# Binder design against a DUF234 domain-containing protein

The target is a DUF234 domain-containing protein from Burkholderiaceae.

Target sequence: MGDFSLTSIVLGYWNRPRDAQNAIEIDVVALDEDTQRIRFGSCKRSASKHTRSALAEFERHIERFMSTKEGRRVKGWPLTKALFSPVFPDEETRALTAAGYQSLDLPAYARILVSPRSA

Starting binder sequence: NKEVEFLDKLIEALEEGGKEFSEEDKKDLKIIIKRLGKYASYILEFFIILKNLGKETEKEKEEFRELVKKNPEMQKLIEFFKKEKEKIIAEN

The two are predicted to dock like this:
């Protein structure tokens, strides 16, 4: 989470194709040009809303993004998939980590923002 | 003072359970980035999370407020922003 450089680009990514099956809606696409890393993020209002079906949709949109011109430019970059909610209970964090996702919540960001070692 | 106004919005979002942020608020974030220095990318991700929270129903906002009350790290973050706001006011 805190290993992205200060020059990282963070965007939401949406397109609006005529065919909804080709839609790309990704809440967070974080690109770190200095370290050539990319992070995709999905935001839900509670940790329990990152359901199996929501994650499958997230994965489909990542696949579609990687087929775009922008996605081809970052082909081969190390990729992480992050799930964002205001709070992740420990049980859900463990389950999501086992499924291959990084769980990021507001307390984690609070620790980064108030940490003196990052000054 | 735009820095104070933006910090008030952040504090309100954390205390009230979300607040709608516009794309124009990104410009205001740049003003605060000077004070936050090397945390700029983390602040942008944090802003995106808050922006998404601001689209909630009142029930969802109440649930968020309860979570904030129970979480010591969130209390520390609110105090951090309040202290940064006080510093700016004292400078002016």
């Amino acid at each position: 989470m805190g290993d992205f450089s200060l020059t990282s680009i963070v965007l939401g990514y949406w397109n609006r194709p005529r065919d909804a099956q080709n839609a790309i809606e990704i809440d967070v696409v974080a690109l770190d040009e200095d370290t050539q890393r990319i992070r995709f993020g999905s935001c839900k209002r509670s940790a329990s809303k990152h359901t199996r079906s929501a994650l499958a949709e997230f994965e489909r949109h990542i696949e579609r993004f990687m087929s775009t011109k922008e996605g081809r430019r970052v082909k081969g970059w190390p990729l992480t998939k992050a799930l964002f909610s205001p709070v992740f209970p420990d049980e859900e964090t463990r389950a999501l980590t086992a499924a291959g996702y990084q769980s990021l919540d507001l307390p984690a960001y609070a620790r980064i923002l108030v940490s003196p070692r990052s000054a | 003072n735009k820095e104070v106004e933006f910090l008030d919005k952040l504090i309100e979002a954390l205390e009230e359970g979300g607040k709608e942020f516009s794309e124009e608020d990104k410009k205001d974030l740049k003003i605060i980035i000077k004070r936050l220095g090397k945390y700029a990318s983390y602040i942008l991700e944090f802003f995106i999370i808050l922006k998404n929270l601001g689209k909630e129903t009142e029930k969802e906002k109440e649930e968020f407020r309860e979570l904030v009350k129970k979480n010591p790290e969130m209390q520390k973050l609110i105090e951090f922003f309040k202290k940064e706001k006080e510093k700016i006011i004292a400078e002016n």

All structures and outcomes here are model predictions, not experimental measurements.

## Step 1: K38W

Each step is compared with the baseline, the best design so far, which at first is the starting binder. Its loop residue K38 only brushes the target's L6. From what the model says, K38W likely has little effect on binding, and the baseline stays. Tryptophan merely grazes the target's L6 and S118, so its large ring seems to find nowhere to bury itself.

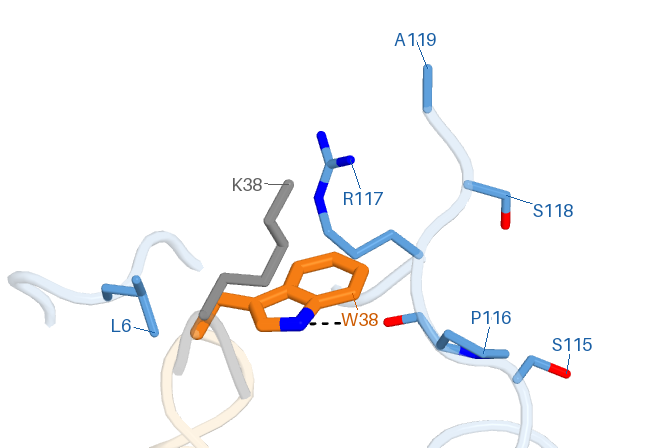
K38W near the target's L6 and S118, with the old side chain in gray, the new one in orange and target residues in blue. Each close-up shows one of several predicted models, with close polar atoms joined by dashes; the description keeps to bonds found in a majority of the models.

## Step 2: Y39F + E45D

The binder's loop residue Y39 touches the target's L113 and hydrogen-bonds to the S115 backbone. E45, in helix 3, forms a salt bridge with the target's R39 and both touches and hydrogen-bonds to Y109. Swapped into the baseline, the pair is predicted to leave binding about the same, and is not kept.

F39 loses the hydrogen bond but lies against the target's I112 and L113. D45 retains the glutamate's interactions and adds a hydrogen bond to the target's G2 backbone, suggesting that a shorter acid can do the same job.

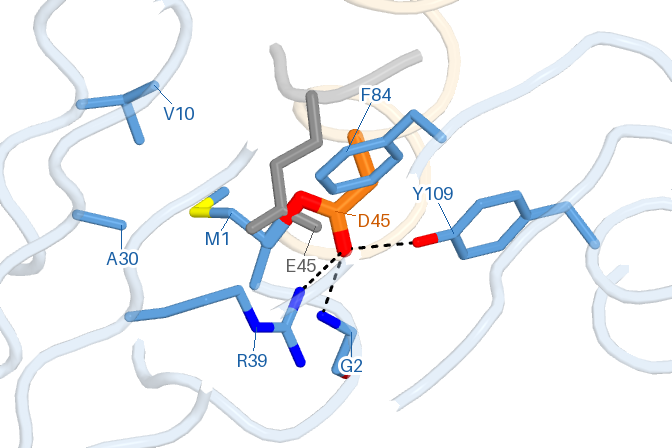
E45D among the target's G2, R39 and Y109.

## Step 3: S41E

The binder's S41, in the loop before helix 3, lightly touches the target's F4, L6, S8 and V10. With S41E, the binder is expected to hold the target about as tightly as before, so the baseline stands. Glutamate only skims the target's S5 and L6 and gains no charged partner, while the binder's Y42 loses its hold on the target's G2.

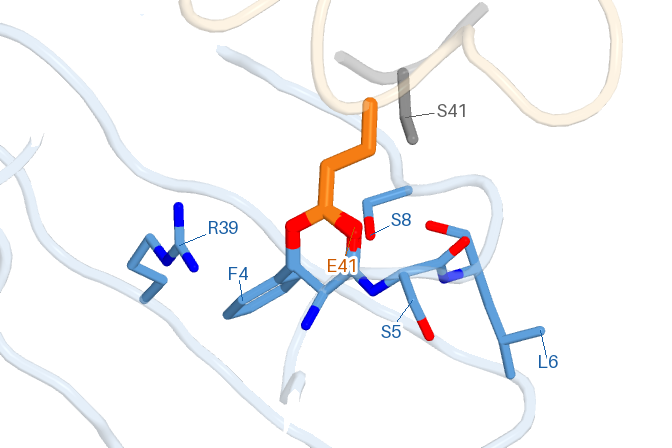
S41E beside the target's F4, S5, L6 and S8.

## Step 4: S41T + K76D

S41 changes again, along with the binder's K76, which grazes the target's V114 from helix 5. The pair renders the binder neither more nor less potent in the prediction, and is dropped. T41 settles against the target's F4, plausibly helped by its extra methyl group. D76 remains marginal to V114, which may be why reversing the charge is tolerated.

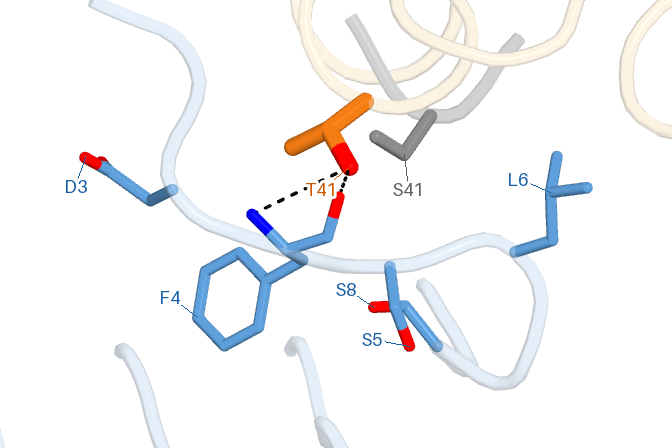
S41T near the target's F4, L6 and S8.

## Step 5: G37L + I43L

The binder's loop residue G37 just reaches the target's L6, and I43, in helix 3, rests on L113. By the model's account, these substitutions likely make no real difference to binding, and neither is retained. L37 makes firmer contact with L6, and L43 preserves the hydrophobic contact with L113. The binder's F46 loses the target's Y109, however, so gains and losses may cancel.

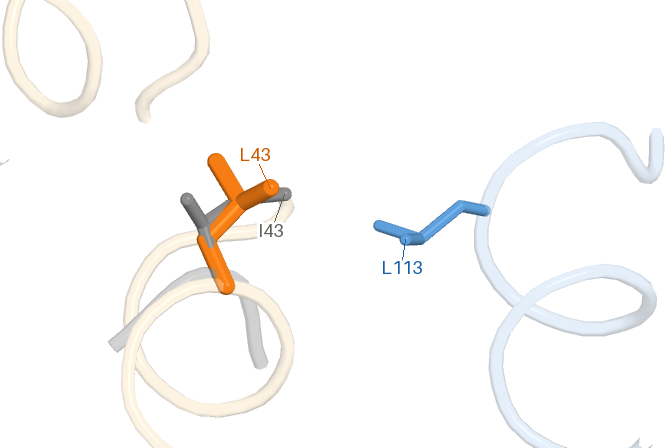
I43L next to the target's L113.

## Step 6: E60H

In helix 4, the binder's E60 forms a salt bridge with the target's R45. Introduced into the baseline, E60H does not appreciably alter predicted binding, and is set aside. Histidine loses the bridge and hardly reaches R45. The ion pair may be worth little because water competes for the charges, or because the binder's E56 also pairs with this arginine.

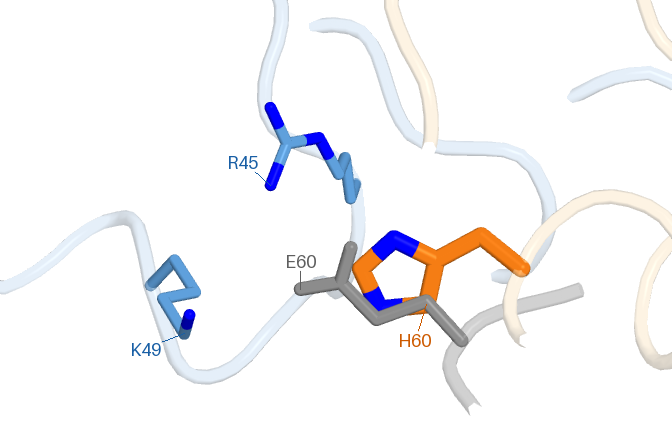
E60H near the target's R45 and K49.

## Step 7: I49F + E73D

The binder's I49, in helix 3, sits against the target's F84, L106 and Y109, while E73, in helix 5, touches R111. As for this pair, the variant is predicted to bind much like the baseline, which stays.

F49 keeps the target's F84 and L106 but trades Y109 for S85 and P86, and D73 adds a salt bridge with R111. The hydrophobic patch apparently accommodates a ring, though the new contacts bring no net benefit.

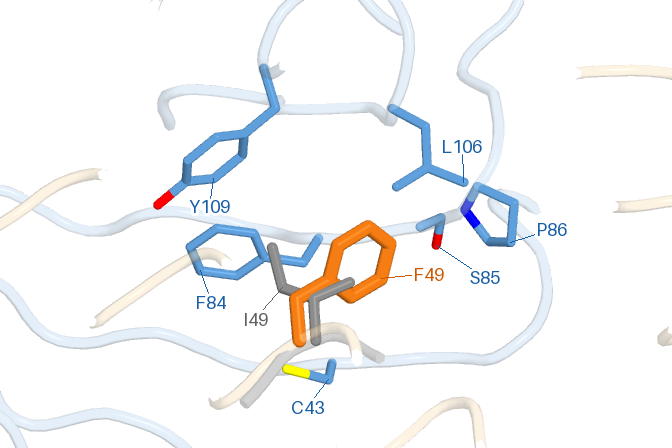
I49F among the target's F84, S85, P86, L106 and Y109.

## Step 8: I48F

The binder's I48, in helix 3, makes glancing contact with the target's strand residues V10 and V28. I48F leaves the binder about equally potent in the model, and is not adopted. The ring lies more firmly on V28, but that seems too small a change to matter.

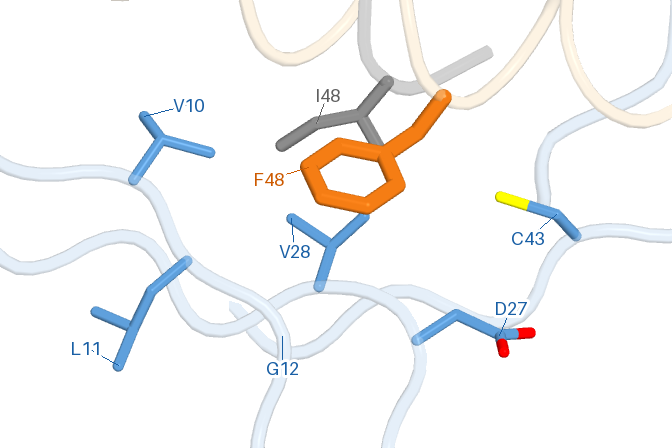
I48F beside the target's V10, V28 and C43.

## Step 9: L14K + F80H

The binder's L14, in helix 1, has no consistent target contact, and F80, in helix 5, leans on the target's V114. From what the model says, the pair likely diminishes binding, and it is rejected.

The model cannot place this variant on the target reliably, so there are no new contacts to interpret. Both substitutions make hydrophobic positions more polar, which might disturb the binder's core or its interface, but their effects cannot be separated.

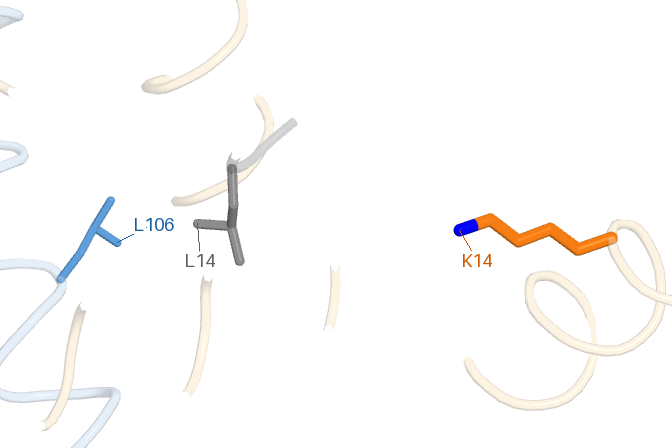
L14K and the target's L106, with the variant laid onto the earlier design's pose.

## Step 10: E56W

The binder's E56, in the loop after helix 3, lies along the target's R45 and forms a salt bridge with it. Swapped into the baseline, E56W has little computed effect on binding, and is not kept. Tryptophan gives up the bridge but covers the target's R45 and P86, so nonpolar contact may compensate for the lost ion pair.

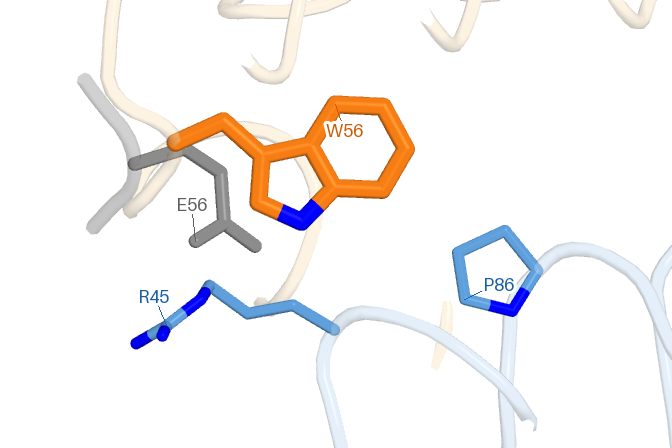
E56W against the target's R45 and P86.

## Step 11: E56M

The same glutamate, paired with the target's R45, now becomes methionine. With E56M, the binder is predicted to bind more tightly, and this design becomes the baseline.

M56 only brushes the target's R45 and P86, so its own contacts do not explain the gain. Elsewhere, the binder's L14, I49 and N52 gain the target's L106, D105 and K44, respectively, while the binder's Y39 and I43 leave L113. Perhaps a flexible, uncharged side chain lets the binder settle in a way that bulky tryptophan does not.

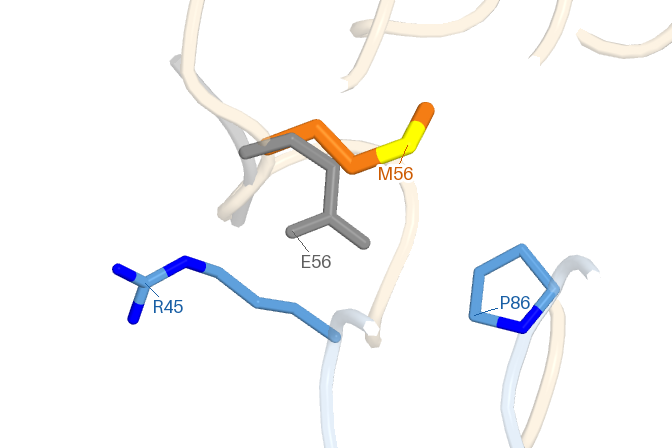
E56M near the target's R45 and P86, with the old binder laid onto the new pose.

## Step 12: Y42A + M56L

The binder's Y42, in helix 3, touches the target's G2, Y109 and I112 and hydrogen-bonds to the G2 backbone. M56 lightly touches the target's R45 and P86. The pair renders the binder less potent in the prediction, so the baseline keeps Y42 and M56.

A42 loses I112 and the hydrogen bond, L56 no longer reaches P86, and the binder's N52 comes away from the target's C43 and K44. Either substitution could be responsible, so this does not establish that position 42 needs a ring.

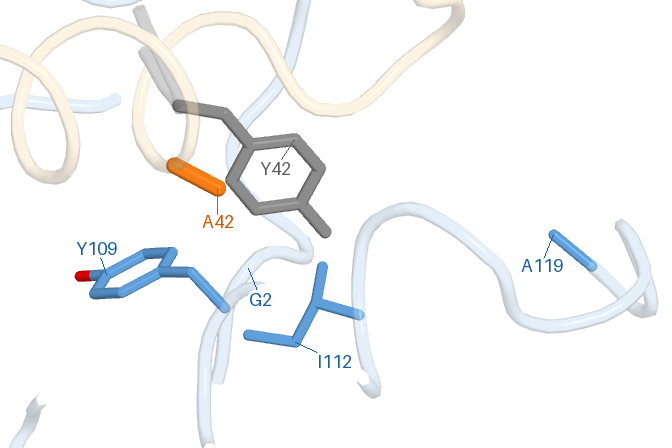
Y42A among the target's G2, Y109 and I112.

## Step 13: F80M

In the current baseline, the binder's F80 has no lasting contact with the target. According to the model, F80M likely enhances binding, and it is carried forward.

M80 reaches the target's L113. The binder's K38 also gains a hydrogen bond to the L113 backbone, and the binder's L53 meets L106, though some other contacts lapse. Methionine probably bends toward this hydrophobic helix surface more easily than a rigid ring can.

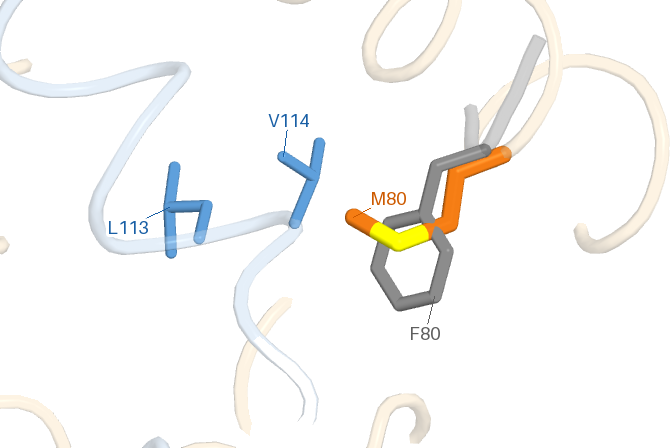
F80M beside the target's L113 and V114.

## Step 14: Y42N + N52Q

The binder's Y42 now touches the target's Y109 and I112. Further along helix 3, N52 touches the target's R45 and P86 and hydrogen-bonds to the R45 backbone. Swapped into the baseline, the pair boosts predicted binding, and both substitutions are kept.

N42 retains only Y109. Q52 loses the hydrogen bond but stretches across the target's K44, R45 and P86. Its extra length may improve the fit, although neither substitution can be credited alone. Tyrosine at 42 is evidently dispensable in this combination.

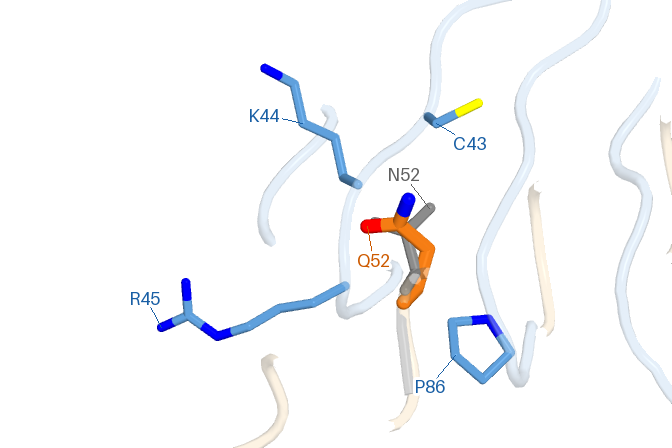
N52Q near the target's K44, R45 and P86.

## Step 15: E73T

The binder's E73 rests against the target's A110 and R111. With E73T, the binder is expected to bind about as well as the baseline, which is unchanged. Threonine maintains both contacts, suggesting that this position needs no negative charge despite the nearby arginine.

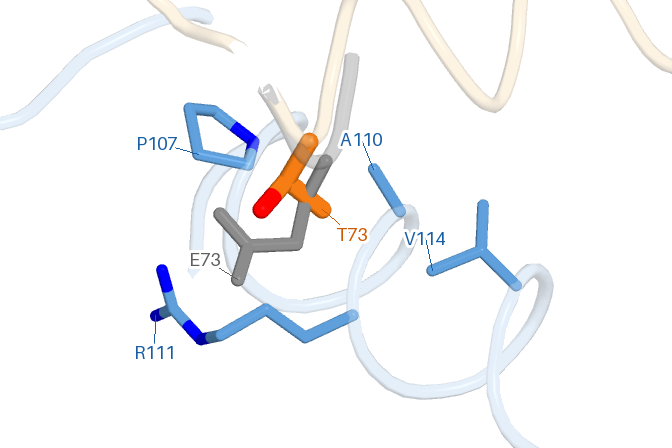
E73T beside the target's A110 and R111.

## Step 16: Y39N + L44K

The binder's Y39 now only grazes the target's L6, while L44, in helix 3, touches V10. The pair makes the binder neither more nor less potent by the model's estimate, and is dropped. N39 touches the target's terminal A119 and hydrogen-bonds to its backbone, a contact that may be cheap to break on a flexible tail. K44 still meets V10, presumably through its hydrocarbon stem.

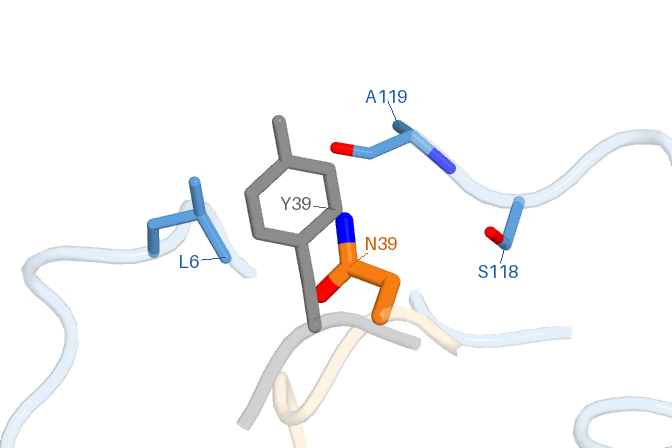
Y39N near the target's L6, S118 and A119.

## Step 17: E45W

The binder's E45 forms a salt bridge with the target's R39, hydrogen-bonds to Y109 and lies against F84 and Y109. From what the model says, E45W likely weakens binding, so glutamate stays.

Tryptophan keeps touching F84 and Y109, adds the target's V10, V28 and A30, and hydrogen-bonds to D3. Yet it loses the salt bridge and the hydrogen bond to Y109. The likely lesson is that extra nonpolar contact cannot make up for leaving these polar groups without their partner.

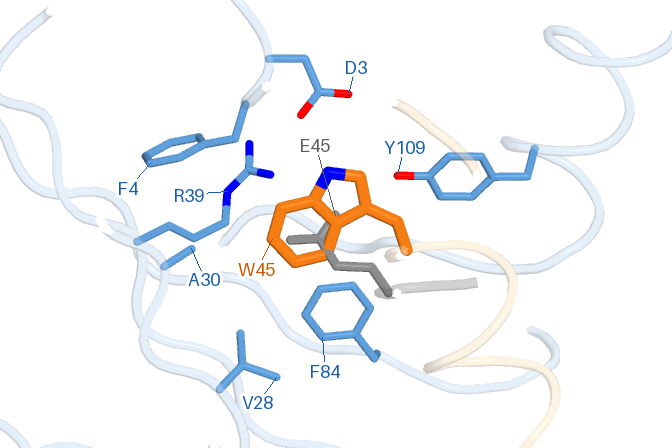
W45 of the E45W variant among the target's D3, V28, A30, R39, F84 and Y109.

## Step 18: Y39N

The binder's Y39, with its faint contact to the target's L6, is now changed alone. Placed in the baseline, Y39N does not noticeably alter predicted binding, and is not retained. N39 makes no stable contact this time, which suggests that the bond to the target's A119 in step 16 was incidental.

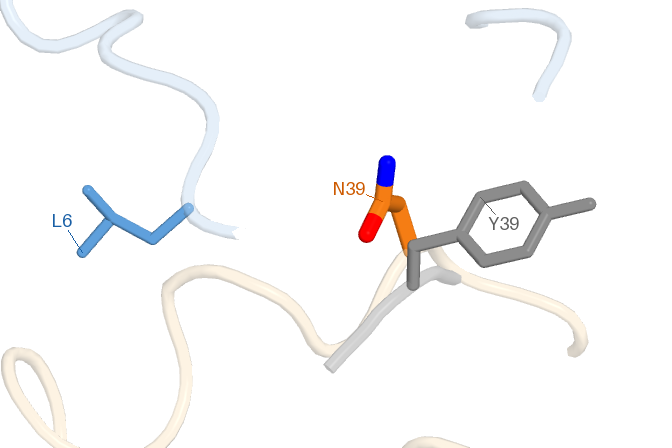
Y39N near the target's L6.

## Step 19: E45K + Q52A

The binder's E45 engages the target's R39, F84 and Y109, and Q52 spans the target's K44, R45 and P86. With this pair, the binder is predicted to bind far more loosely, and the baseline stands.

K45 still touches F84 and Y109, but loses the hydrogen bond and brings a positive charge close to R39. A52 retains only P86. Repulsion is a plausible cause, consistent with the aspartate and tryptophan variants at 45, but the shortened side chain at 52 may share the blame.

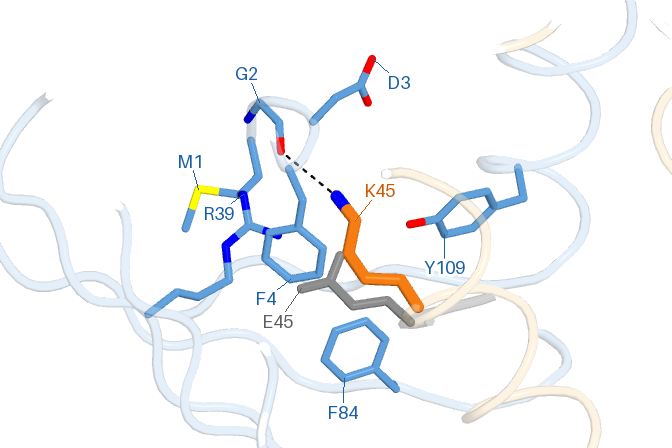
E45K among the target's R39, F84 and Y109.

## What this target wants from a binder

The best design comes from step 14 and carries Y42N + N52Q + E56M + F80M. It is predicted to bind far better than the starting binder, and the model is confident in its interface.

Final binder sequence: NKEVEFLDKLIEALEEGGKEFSEEDKKDLKIIIKRLGKYASNILEFFIILKQLGKMTEKEKEEFRELVKKNPEMQKLIEMFKKEKEKIIAEN

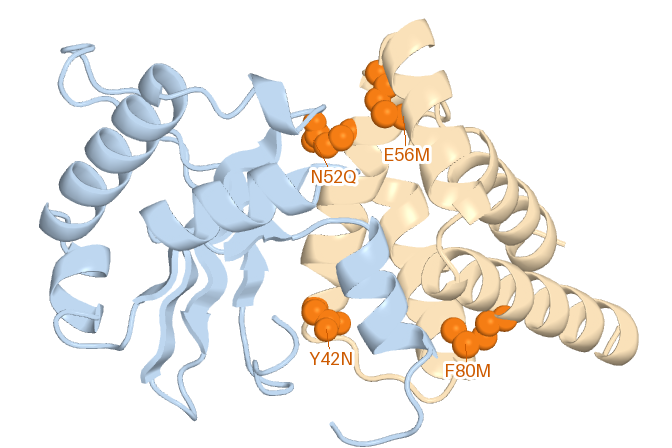
The final complex, with the target in pale blue, the binder in pale orange and side chains that differ from the start as orange spheres.

The predictions favor a broad hydrophobic face. The binder's F46, I49, L53, F64, L67, M74 and L77 cover the target's F84, P86 and V87 and the helix running from L106 to V114. Most of these binder positions were never varied, so their importance is inferred from contacts.

Beside that face, the predictions favor an acid at binder position 45 to pair with the target's R39 and Y109. They favor flexible methionines at binder positions 56 and 80, near the target's P86 and L113, respectively. Glutamine at 52, along the target's K44 and R45, is favored together with asparagine at 42, against Y109.

Binder positions 38, 39, 41, 48, 60 and 73 tolerate the substitutions tried, and added contacts there bring no clear predicted gain. The predictions argue against replacing the acid at 45 with tryptophan, and against the pairs L14K + F80H, Y42A + M56L and, most strongly, E45K + Q52A. Overall, they favor matching the target's local chemistry over simply touching more of it.